The target is an FeS cluster biogenesis domain-containing protein from Eubacteriales, possibly a single domain of it.

Target sequence: MLKVDIAPEAARYIQSKGGEIIIFRGTLSGCCGGTLPSPDMELGHPRRPLDNYSVENRTGITLYIDNELSAYNGRAEVTLGKNLWWSSLSFKYYED

Starting nanobody, numbered sequentially along its chain: QVQLQESGGGLVQAGGSLRLSCAASGSTFSTDAMGWYRQAPGKEREFVAAIDWDGELYYADSVKGRFTISRDNAKNTVYLQMNSLKPEDTAVYYCAVVLGVINPRFYWGQGTQVTVSS

The predicted pose of the binder on its target:
């Protein structure tokens, strides 16, 4: 089962943006121009029916984890980075 | 679609003051990072001042103590109070907003001219 860890400062940032995040099956650019499936994240409320998701609640945050990720058993880390004067979320998935 | 509209530029004598405004409309959040850059002819666009999502303020060294950035979240507007203006502050001032939480992108206004005469 995918485990999602959210750093405290990232949690405050997510809360400021509405407090809803979606974990979905995204893609990464692979070598030689290909793409690889990987868990990814976005902010917002799902547009697909909610029975497609496992819902996890944290203080002020609702995680919608797409059931397509049931085969993923690693750990996802959500952190907040600073780029000079603006902030952005970083999402990293680690295989077990 | 985000739209940024700057105002408040003009001609001012050295030592004078101007207040720039930048109103953001469209699909912006009230906690988006917003700031000001400026560009003089023949030079690269340079950072001036910004306010991040949590209200933290940033200033270029060349403007510290003279310029003050502030934000009215109800109006989704950022302000730049420019005091003790110098001829080297002459530039087109651009408002910027950073949108997107993971893959952020800069959106720019059209710019407003500030001219400081000696």
């Amino acid at each position: 089962m995918l485990k999602v860890d959210i750093a405290p400062e990232a949690a405050r940032y997510i809360q400021s943006k509405g407090g809803e995040i979606i974990i979905f099956r995204g893609t990464l650019s692979g070598c030689c121009g290909g793409t690889l499936p990987s868990p990814d994240m976005e902010l917002g409320h799902p547009r697909r029916p909610l029975d497609n998701y496992s819902v996890e609640n944290r203080t002020g945050i609702t995680l919608y984890i797409d059931n397509e990720l049931s085969a993923y058993n690693g750990r996802a880390e959500v952190t907040l980075g600073k780029n000079l004067w603006w902030s952005s979320l970083s999402f990293k998935y680690y295989e077990d | 679609q985000v739209q940024l509209q700057e105002s408040g530029g003009g001609l001012v004598q050295a030592g004078g003051s101007l207040r720039l405004s930048c109103a953001a409309s469209g699909s912006t959040f009230s906690t988006d990072a917003m700031g000001w850059y400026r560009q003089a002819p023949g030079k690269e666009r340079e950072f001036v001042a910004a306010i991040d999502w949590d209200g933290e303020l940033y200033y270029a060294d060349s403007v510290k103590g003279r310029f003050t950035i502030s934000r009215d979240n109800a109006k989704n507007t950022v302000y730049l109070q420019m005091n003790s203006l110098k001829p080297e502050d002459t530039a087109v001032y651009y408002c910027a907003v950073v949108l997107g939480v993971i893959n952020p992108r800069f959106y720019w206004g059209q710019g407003t001219q500030v001219t400081v005469s000696s």

All structures and binding effects here are predicted by a model, and none is an experimental finding.

Q: What do D52Y and W53V, in the nanobody's CDR2, do to binding?

A: The pair is computed to be strongly unfavorable, and the starting design stays. Binder D52 forms a salt bridge with target K82, lies against W86 and hydrogen-bonds to S87, while binder W53 covers target R12, Y13, S16 and L80. The variant has no reliable placement, perhaps because tyrosine is bulky and uncharged, or because valine cannot span tryptophan's surface.

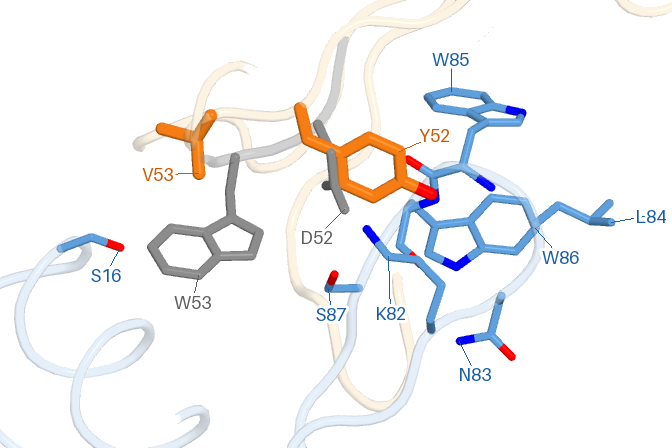
D52Y and W53V overlaid on the earlier pose near target S16, K82, W86 and S87, with old side chains gray, new ones orange and target residues blue. Here and below, any dashes link polar atoms that lie close in one sampled model; the text follows the consensus of the predictions, so the two can differ.

Q: How does the starting design respond to D52E with F106P in CDR3?

A: Predicted binding is essentially unchanged, so neither mutation is kept. The longer E52 gives up the salt bridge to target K82 but reaches both the backbone and side chain of S87. Binder F106 touches target W85 and W86, whereas proline reaches only W86, and binder I102 loses target M41. Gains and losses may cancel.

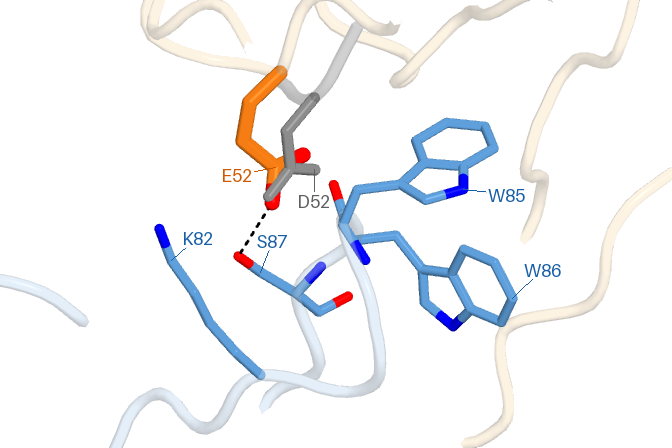
D52E beside target K82, W85, W86 and S87.

Q: What happens when T31S in CDR1 accompanies D52Y?

A: By the model, this variant is far less likely to bind, and it is dropped. Binder T31 hydrogen-bonds to target K17 through its backbone and side chain, which serine could in principle also do. With the complex again uncertain, suspicion falls on tyrosine replacing the small acid beside target K82 and S87.

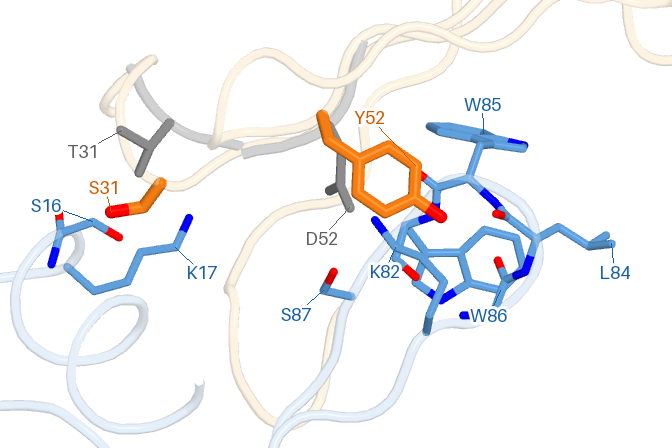
T31S and D52Y overlaid on the earlier pose near target K17, K82 and S87.

Q: What about D52E with V101A in CDR3?

A: This combination is computed to be favorable and becomes the best design so far. E52 again trades the salt bridge to target K82 for a hydrogen bond to the S87 backbone. Like valine, A101 touches target Y13, L43 and L89 and pairs its backbone with that of L89, while binder T31 gains a hydrogen bond to the target's S16 backbone. A smaller side chain may let CDR3 settle more easily, though neither mutation is tested alone.

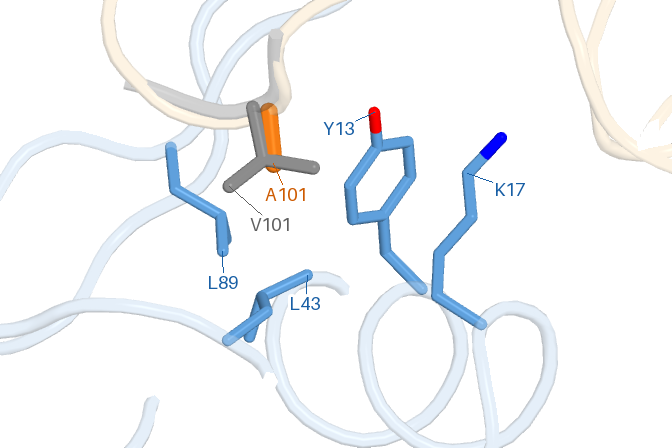
V101A among target Y13, K17, L43 and L89.

Q: How do A33P in CDR1 and I102L in CDR3 affect that design?

A: The variant is more likely to bind, by the model, and both mutations carry forward. P33 retains alanine's contacts with target W85 and W86 and may stiffen its loop. L102 extends the hydrophobic contact from target M41 to L89. Elsewhere, binder D54 no longer sits near the like-charged target E9, but the T31 bond to target S16 and the salt bridge from binder E56 to target K82 disappear.

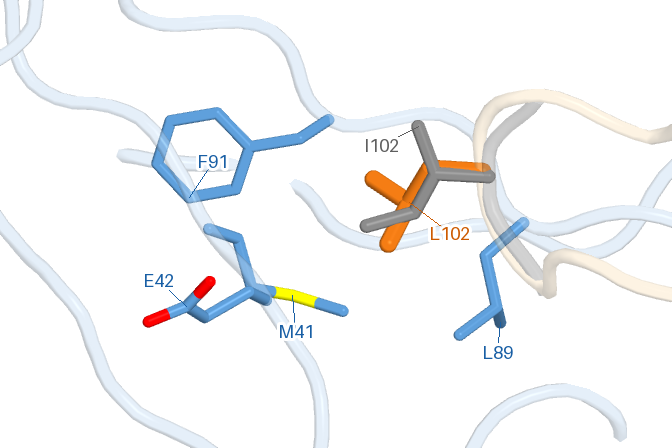
I102L beside target M41, E42, L89 and F91.

Q: What follows from V98A and A101V, both in CDR3?

A: The computed effect is unfavorable, and neither is retained. Binder V98 touches target W85 and W86, but alanine reaches only W86. V101 adds target K17 and L89 to its side-chain neighbors, binder E52 meets target W85, and the E56 salt bridge returns. These gains do not rescue the variant, which suggests that filling the space by W85, keeping position 101 small, or both, matters more.

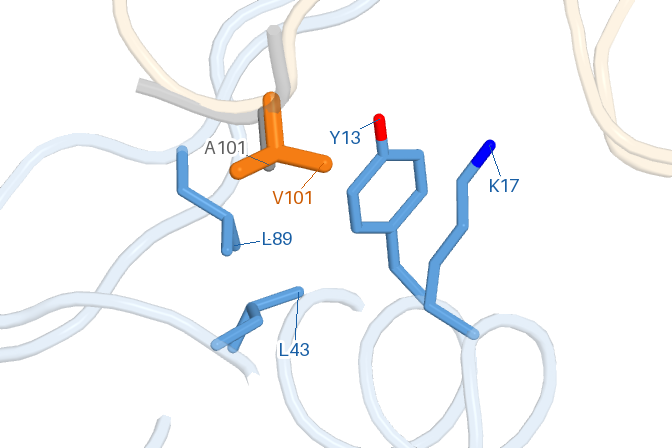
A101V among target Y13, K17, L43 and L89.

Q: How does the design fare with E52R and L102R?

A: The model makes it less likely to bind, so the best design so far stands. In that design, E52 pairs with target K82 and contacts W86 and S87. R52 abandons them all for a salt bridge with target E9, and binder Y58 loses its hydrogen bond to K82. R102 keeps leucine's contacts with target M41 and L89, hydrogen-bonds to their backbones and pairs with D40. The charge reversal beside K82 is the likelier cost.

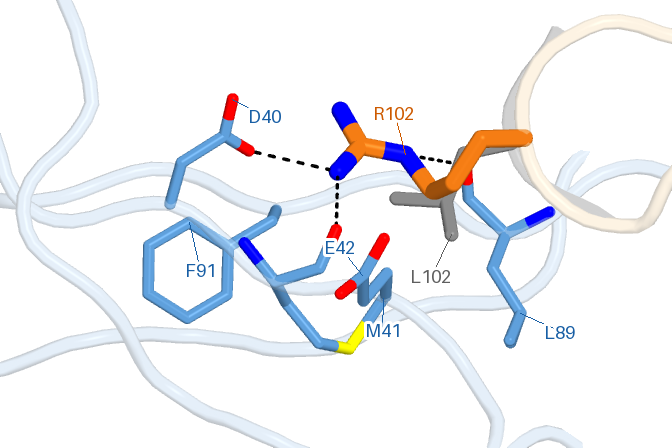
L102R near target D40, M41 and L89.

Q: What is the effect of D32L in CDR1 with F106N?

A: It is computed to be highly unfavorable, and the variant is set aside without a dependable pose. Leucine cannot reproduce the salt bridge from binder D32 to target K17, and polar asparagine is a poor substitute for a phenyl ring against target W85 and W86.

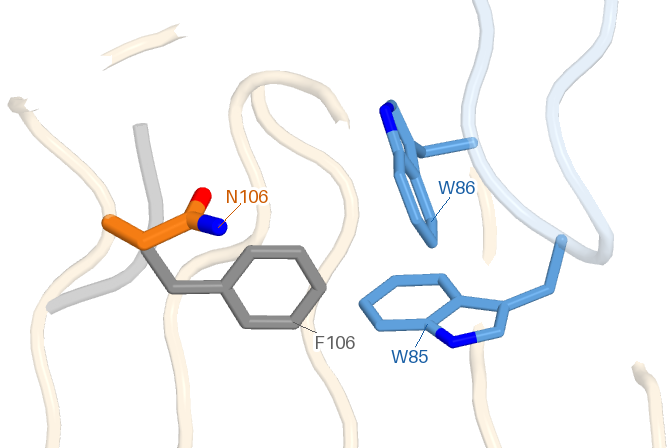
F106N overlaid on the earlier pose beside target W85 and W86.

Q: And D32I with F106G?

A: This variant is much less likely to bind, by the model, and is discarded with its placement unresolved. Isoleucine removes the charge facing target K17, and glycine leaves no side chain for target W85 and W86. Since F106P is tolerated alongside D52E, losing binder D32 may be the larger problem, although proline retains some nonpolar contact.

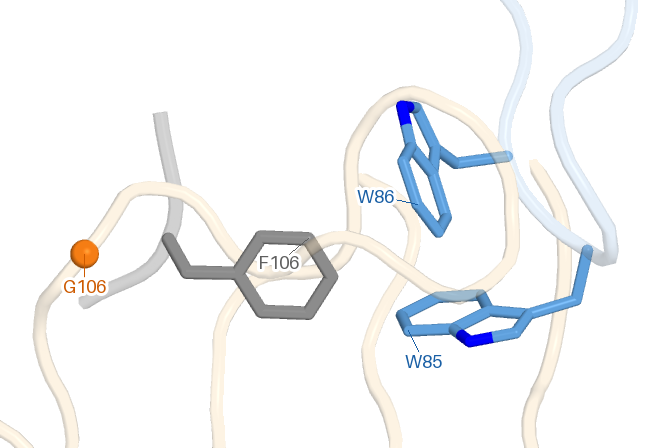
F106G overlaid on the earlier pose beside target W85 and W86.

Q: What do M34V in CDR1 and V98L and L102F in CDR3 do together?

A: They are computed to be favorable, giving a new best design so far. Binder position 34 only grazes target W85 before and after. L98 offers a larger nonpolar side chain to target W85 and W86, and F102 adds target E42 to its contacts with M41 and L89. Fuller hydrophobic coverage is a plausible reason, but the credit cannot be divided.

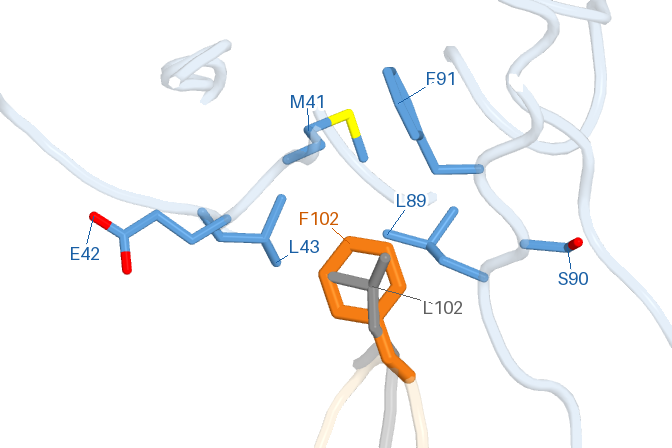
L102F beside target M41, E42 and L89.

Q: What comes of E52Y with A101I?

A: Binding becomes far less likely in the model, and both mutations are left behind. Binder E52 rests against target W85 and W86 and hydrogen-bonds to S87, while A101 sits by target Y13 and L43 and pairs with the L89 backbone. No convincing complex emerges, and either larger side chain could crowd these hydrogen bonds.

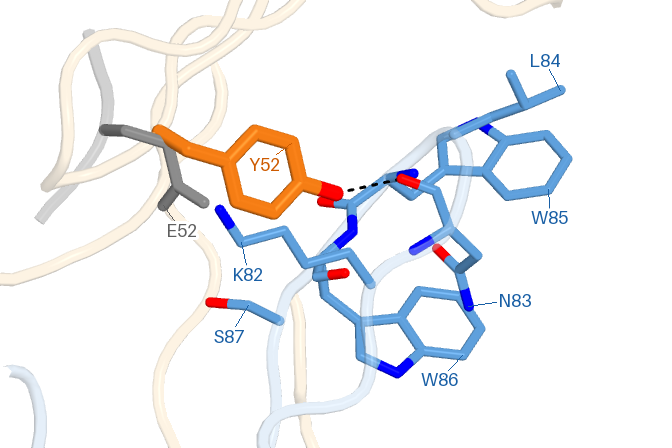
E52Y near target K82, W85, W86 and S87.

Q: How do A50L and W53Y in CDR2 combine with F102V?

A: The set is computed to be very unfavorable, yields no trustworthy pose and is not adopted. Leucine may be too large where binder A50 meets target W85. Tyrosine offers less ring surface to the target helix carrying R12, Y13 and S16, and valine offers less to target M41, E42 and L89.

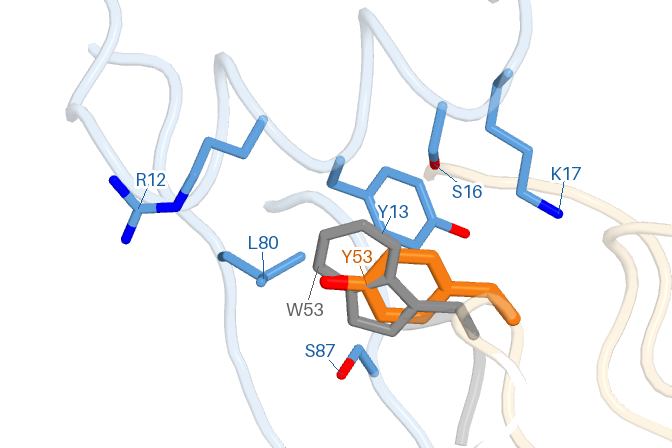
W53Y beside target R12, Y13, S16 and L80.

Q: What happens with I51M and D54E in CDR2, plus F102I?

A: By the model, the variant is much less likely to bind, so it goes no further. M51 loses isoleucine's marginal contact with target W85, and binder Y58 no longer lies against target K82. Yet E54 gains a salt bridge with target R12, and I102 keeps the same partners as phenylalanine. The contacts do not explain so large a drop.

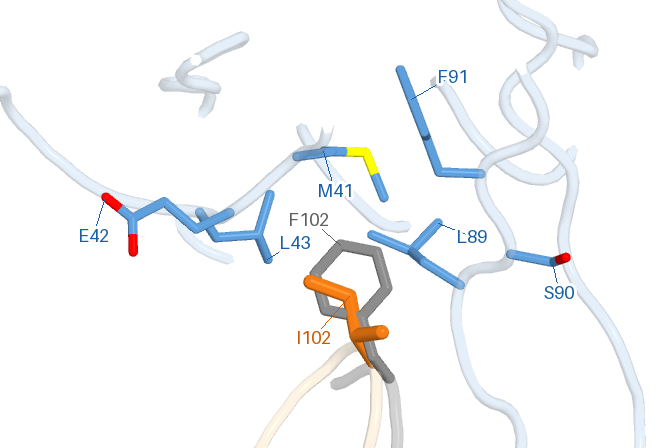
F102I beside target M41, E42 and L89.

Q: What is the result of P33M, W53Y and F106Y?

A: The computed result is sharply unfavorable, and the best design so far is unchanged. Binder P33 and F106 both lie against target W85 and W86, where a long methionine or an added hydroxyl may not fit. Y53 again shrinks the ring facing the target helix. With the pose uncertain, any of them could be responsible.

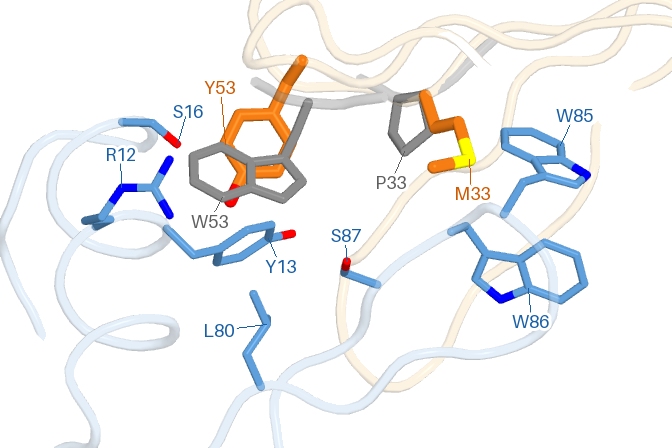
P33M and W53Y overlaid on the earlier pose near target R12, Y13, S16, W85 and W86.

Q: How does E52L with F102L compare?

A: It is far less likely to bind, by the model, and is rejected with no clear binding arrangement. Leucine at binder position 52 cannot make glutamate's hydrogen bonds to target S87. L102 already serves against target M41 and L89 in an earlier best design, so losing the acid is the more probable cause.

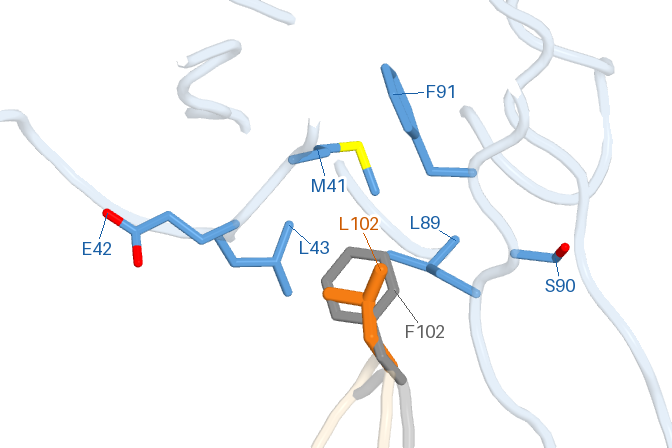
F102L beside target M41, E42 and L89.

Q: What do W53V and E56D in CDR2 do alongside L98R?

A: Together they are computed to be strongly unfavorable, and none is kept. The model cannot settle on a complex. Binder E56 only brushes target K82, so shortening it probably matters less than removing the large ring from the target helix or putting a charge against target W85 and W86.

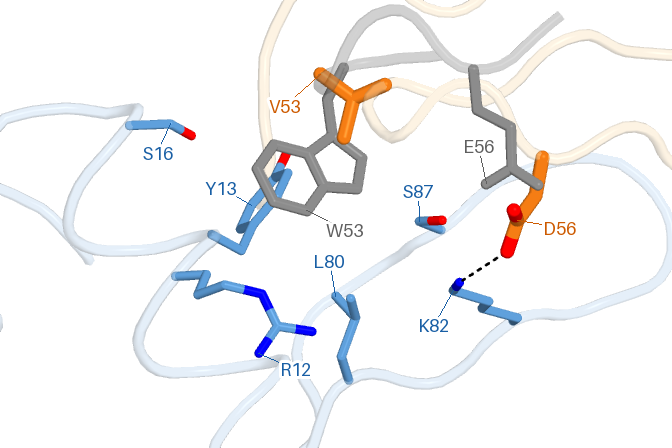
W53V and E56D near target R12, Y13, S16, L80 and K82.

Q: What about P33L, L98G and F102L?

A: The model finds binding much less likely and the placement unreliable, so the variant is passed over. Leucine may crowd target W85 and W86 where binder P33 fits, while G98 removes a side chain touching both. L102 also presents less surface to target M41, E42 and L89.

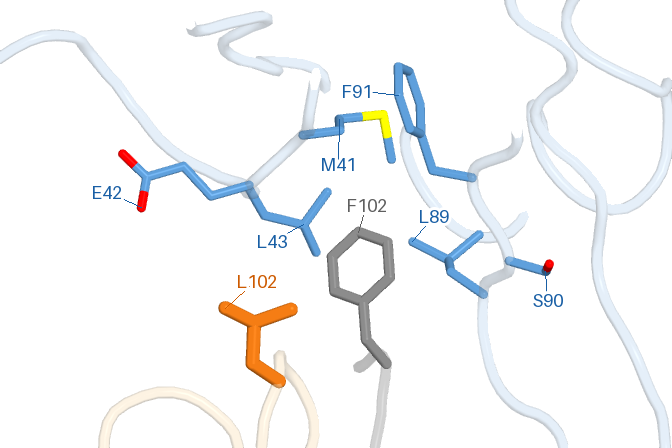
F102L overlaid on the earlier pose beside target M41, E42 and L89.

Q: How do G35Y in CDR1, I51L in CDR2 and P104M in CDR3 fare?

A: They are computed to be highly unfavorable, give no credible pose and are not carried forward. Binder G35 and I51 sit just within reach of target W85, so a tyrosine at 35 may clash. Binder P104 nestles against target W86 and S88, and flexible methionine may fail to hold the loop's shape.

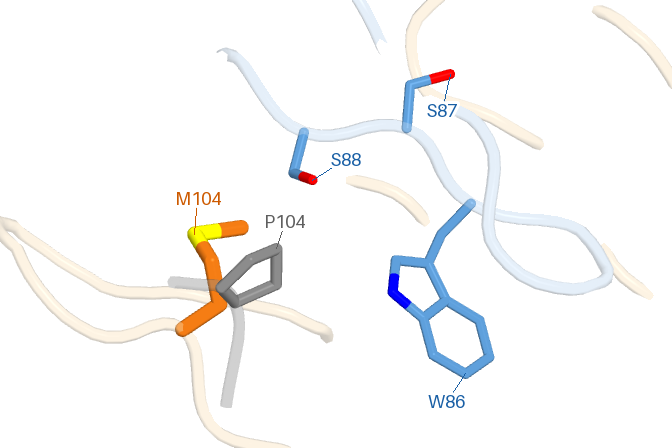
P104M overlaid on the earlier pose near target W86, S87 and S88.

The best design overall carries A33P, M34V, D52E, V98L, V101A and I102F. By the model, it is far more likely to bind than the starting nanobody, and its interface is predicted with confidence.

Final sequence: QVQLQESGGGLVQAGGSLRLSCAASGSTFSTDPVGWYRQAPGKEREFVAAIEWDGELYYADSVKGRFTISRDNAKNTVYLQMNSLKPEDTAVYYCAVLLGAFNPRFYWGQGTQVTVSS

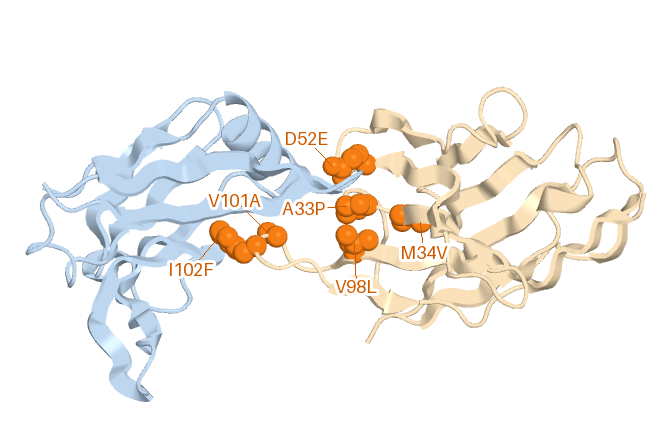
The whole final complex, with the target pale blue, the binder pale orange and side chains that differ from the start as orange spheres.

The predictions favor a binder that encloses target W85 and W86 in a close-fitting, largely nonpolar surface, supplied by P33, A50, L98, P104 and F106 with framework Y37 and F47. They favor an acid at binder position 52 to hydrogen-bond with target S87, and Y58 beside target K82. Against the target helix, the preferred binder residues are W53 for broad coverage and T31 and D32 for K17. In CDR3, they favor a small residue at 101, with its backbone paired to target L89, and a large hydrophobic one at 102 over target M41, E42 and L89.

Since mutations always come in groups, the cautions are inferences. The predictions weigh against removing the acids at binder positions 32 and 52, shrinking W53, enlarging 33, 35, 50 or 101, and making 98 tiny or charged. An extra salt bridge at the edge of the site does not by itself ensure better predicted binding.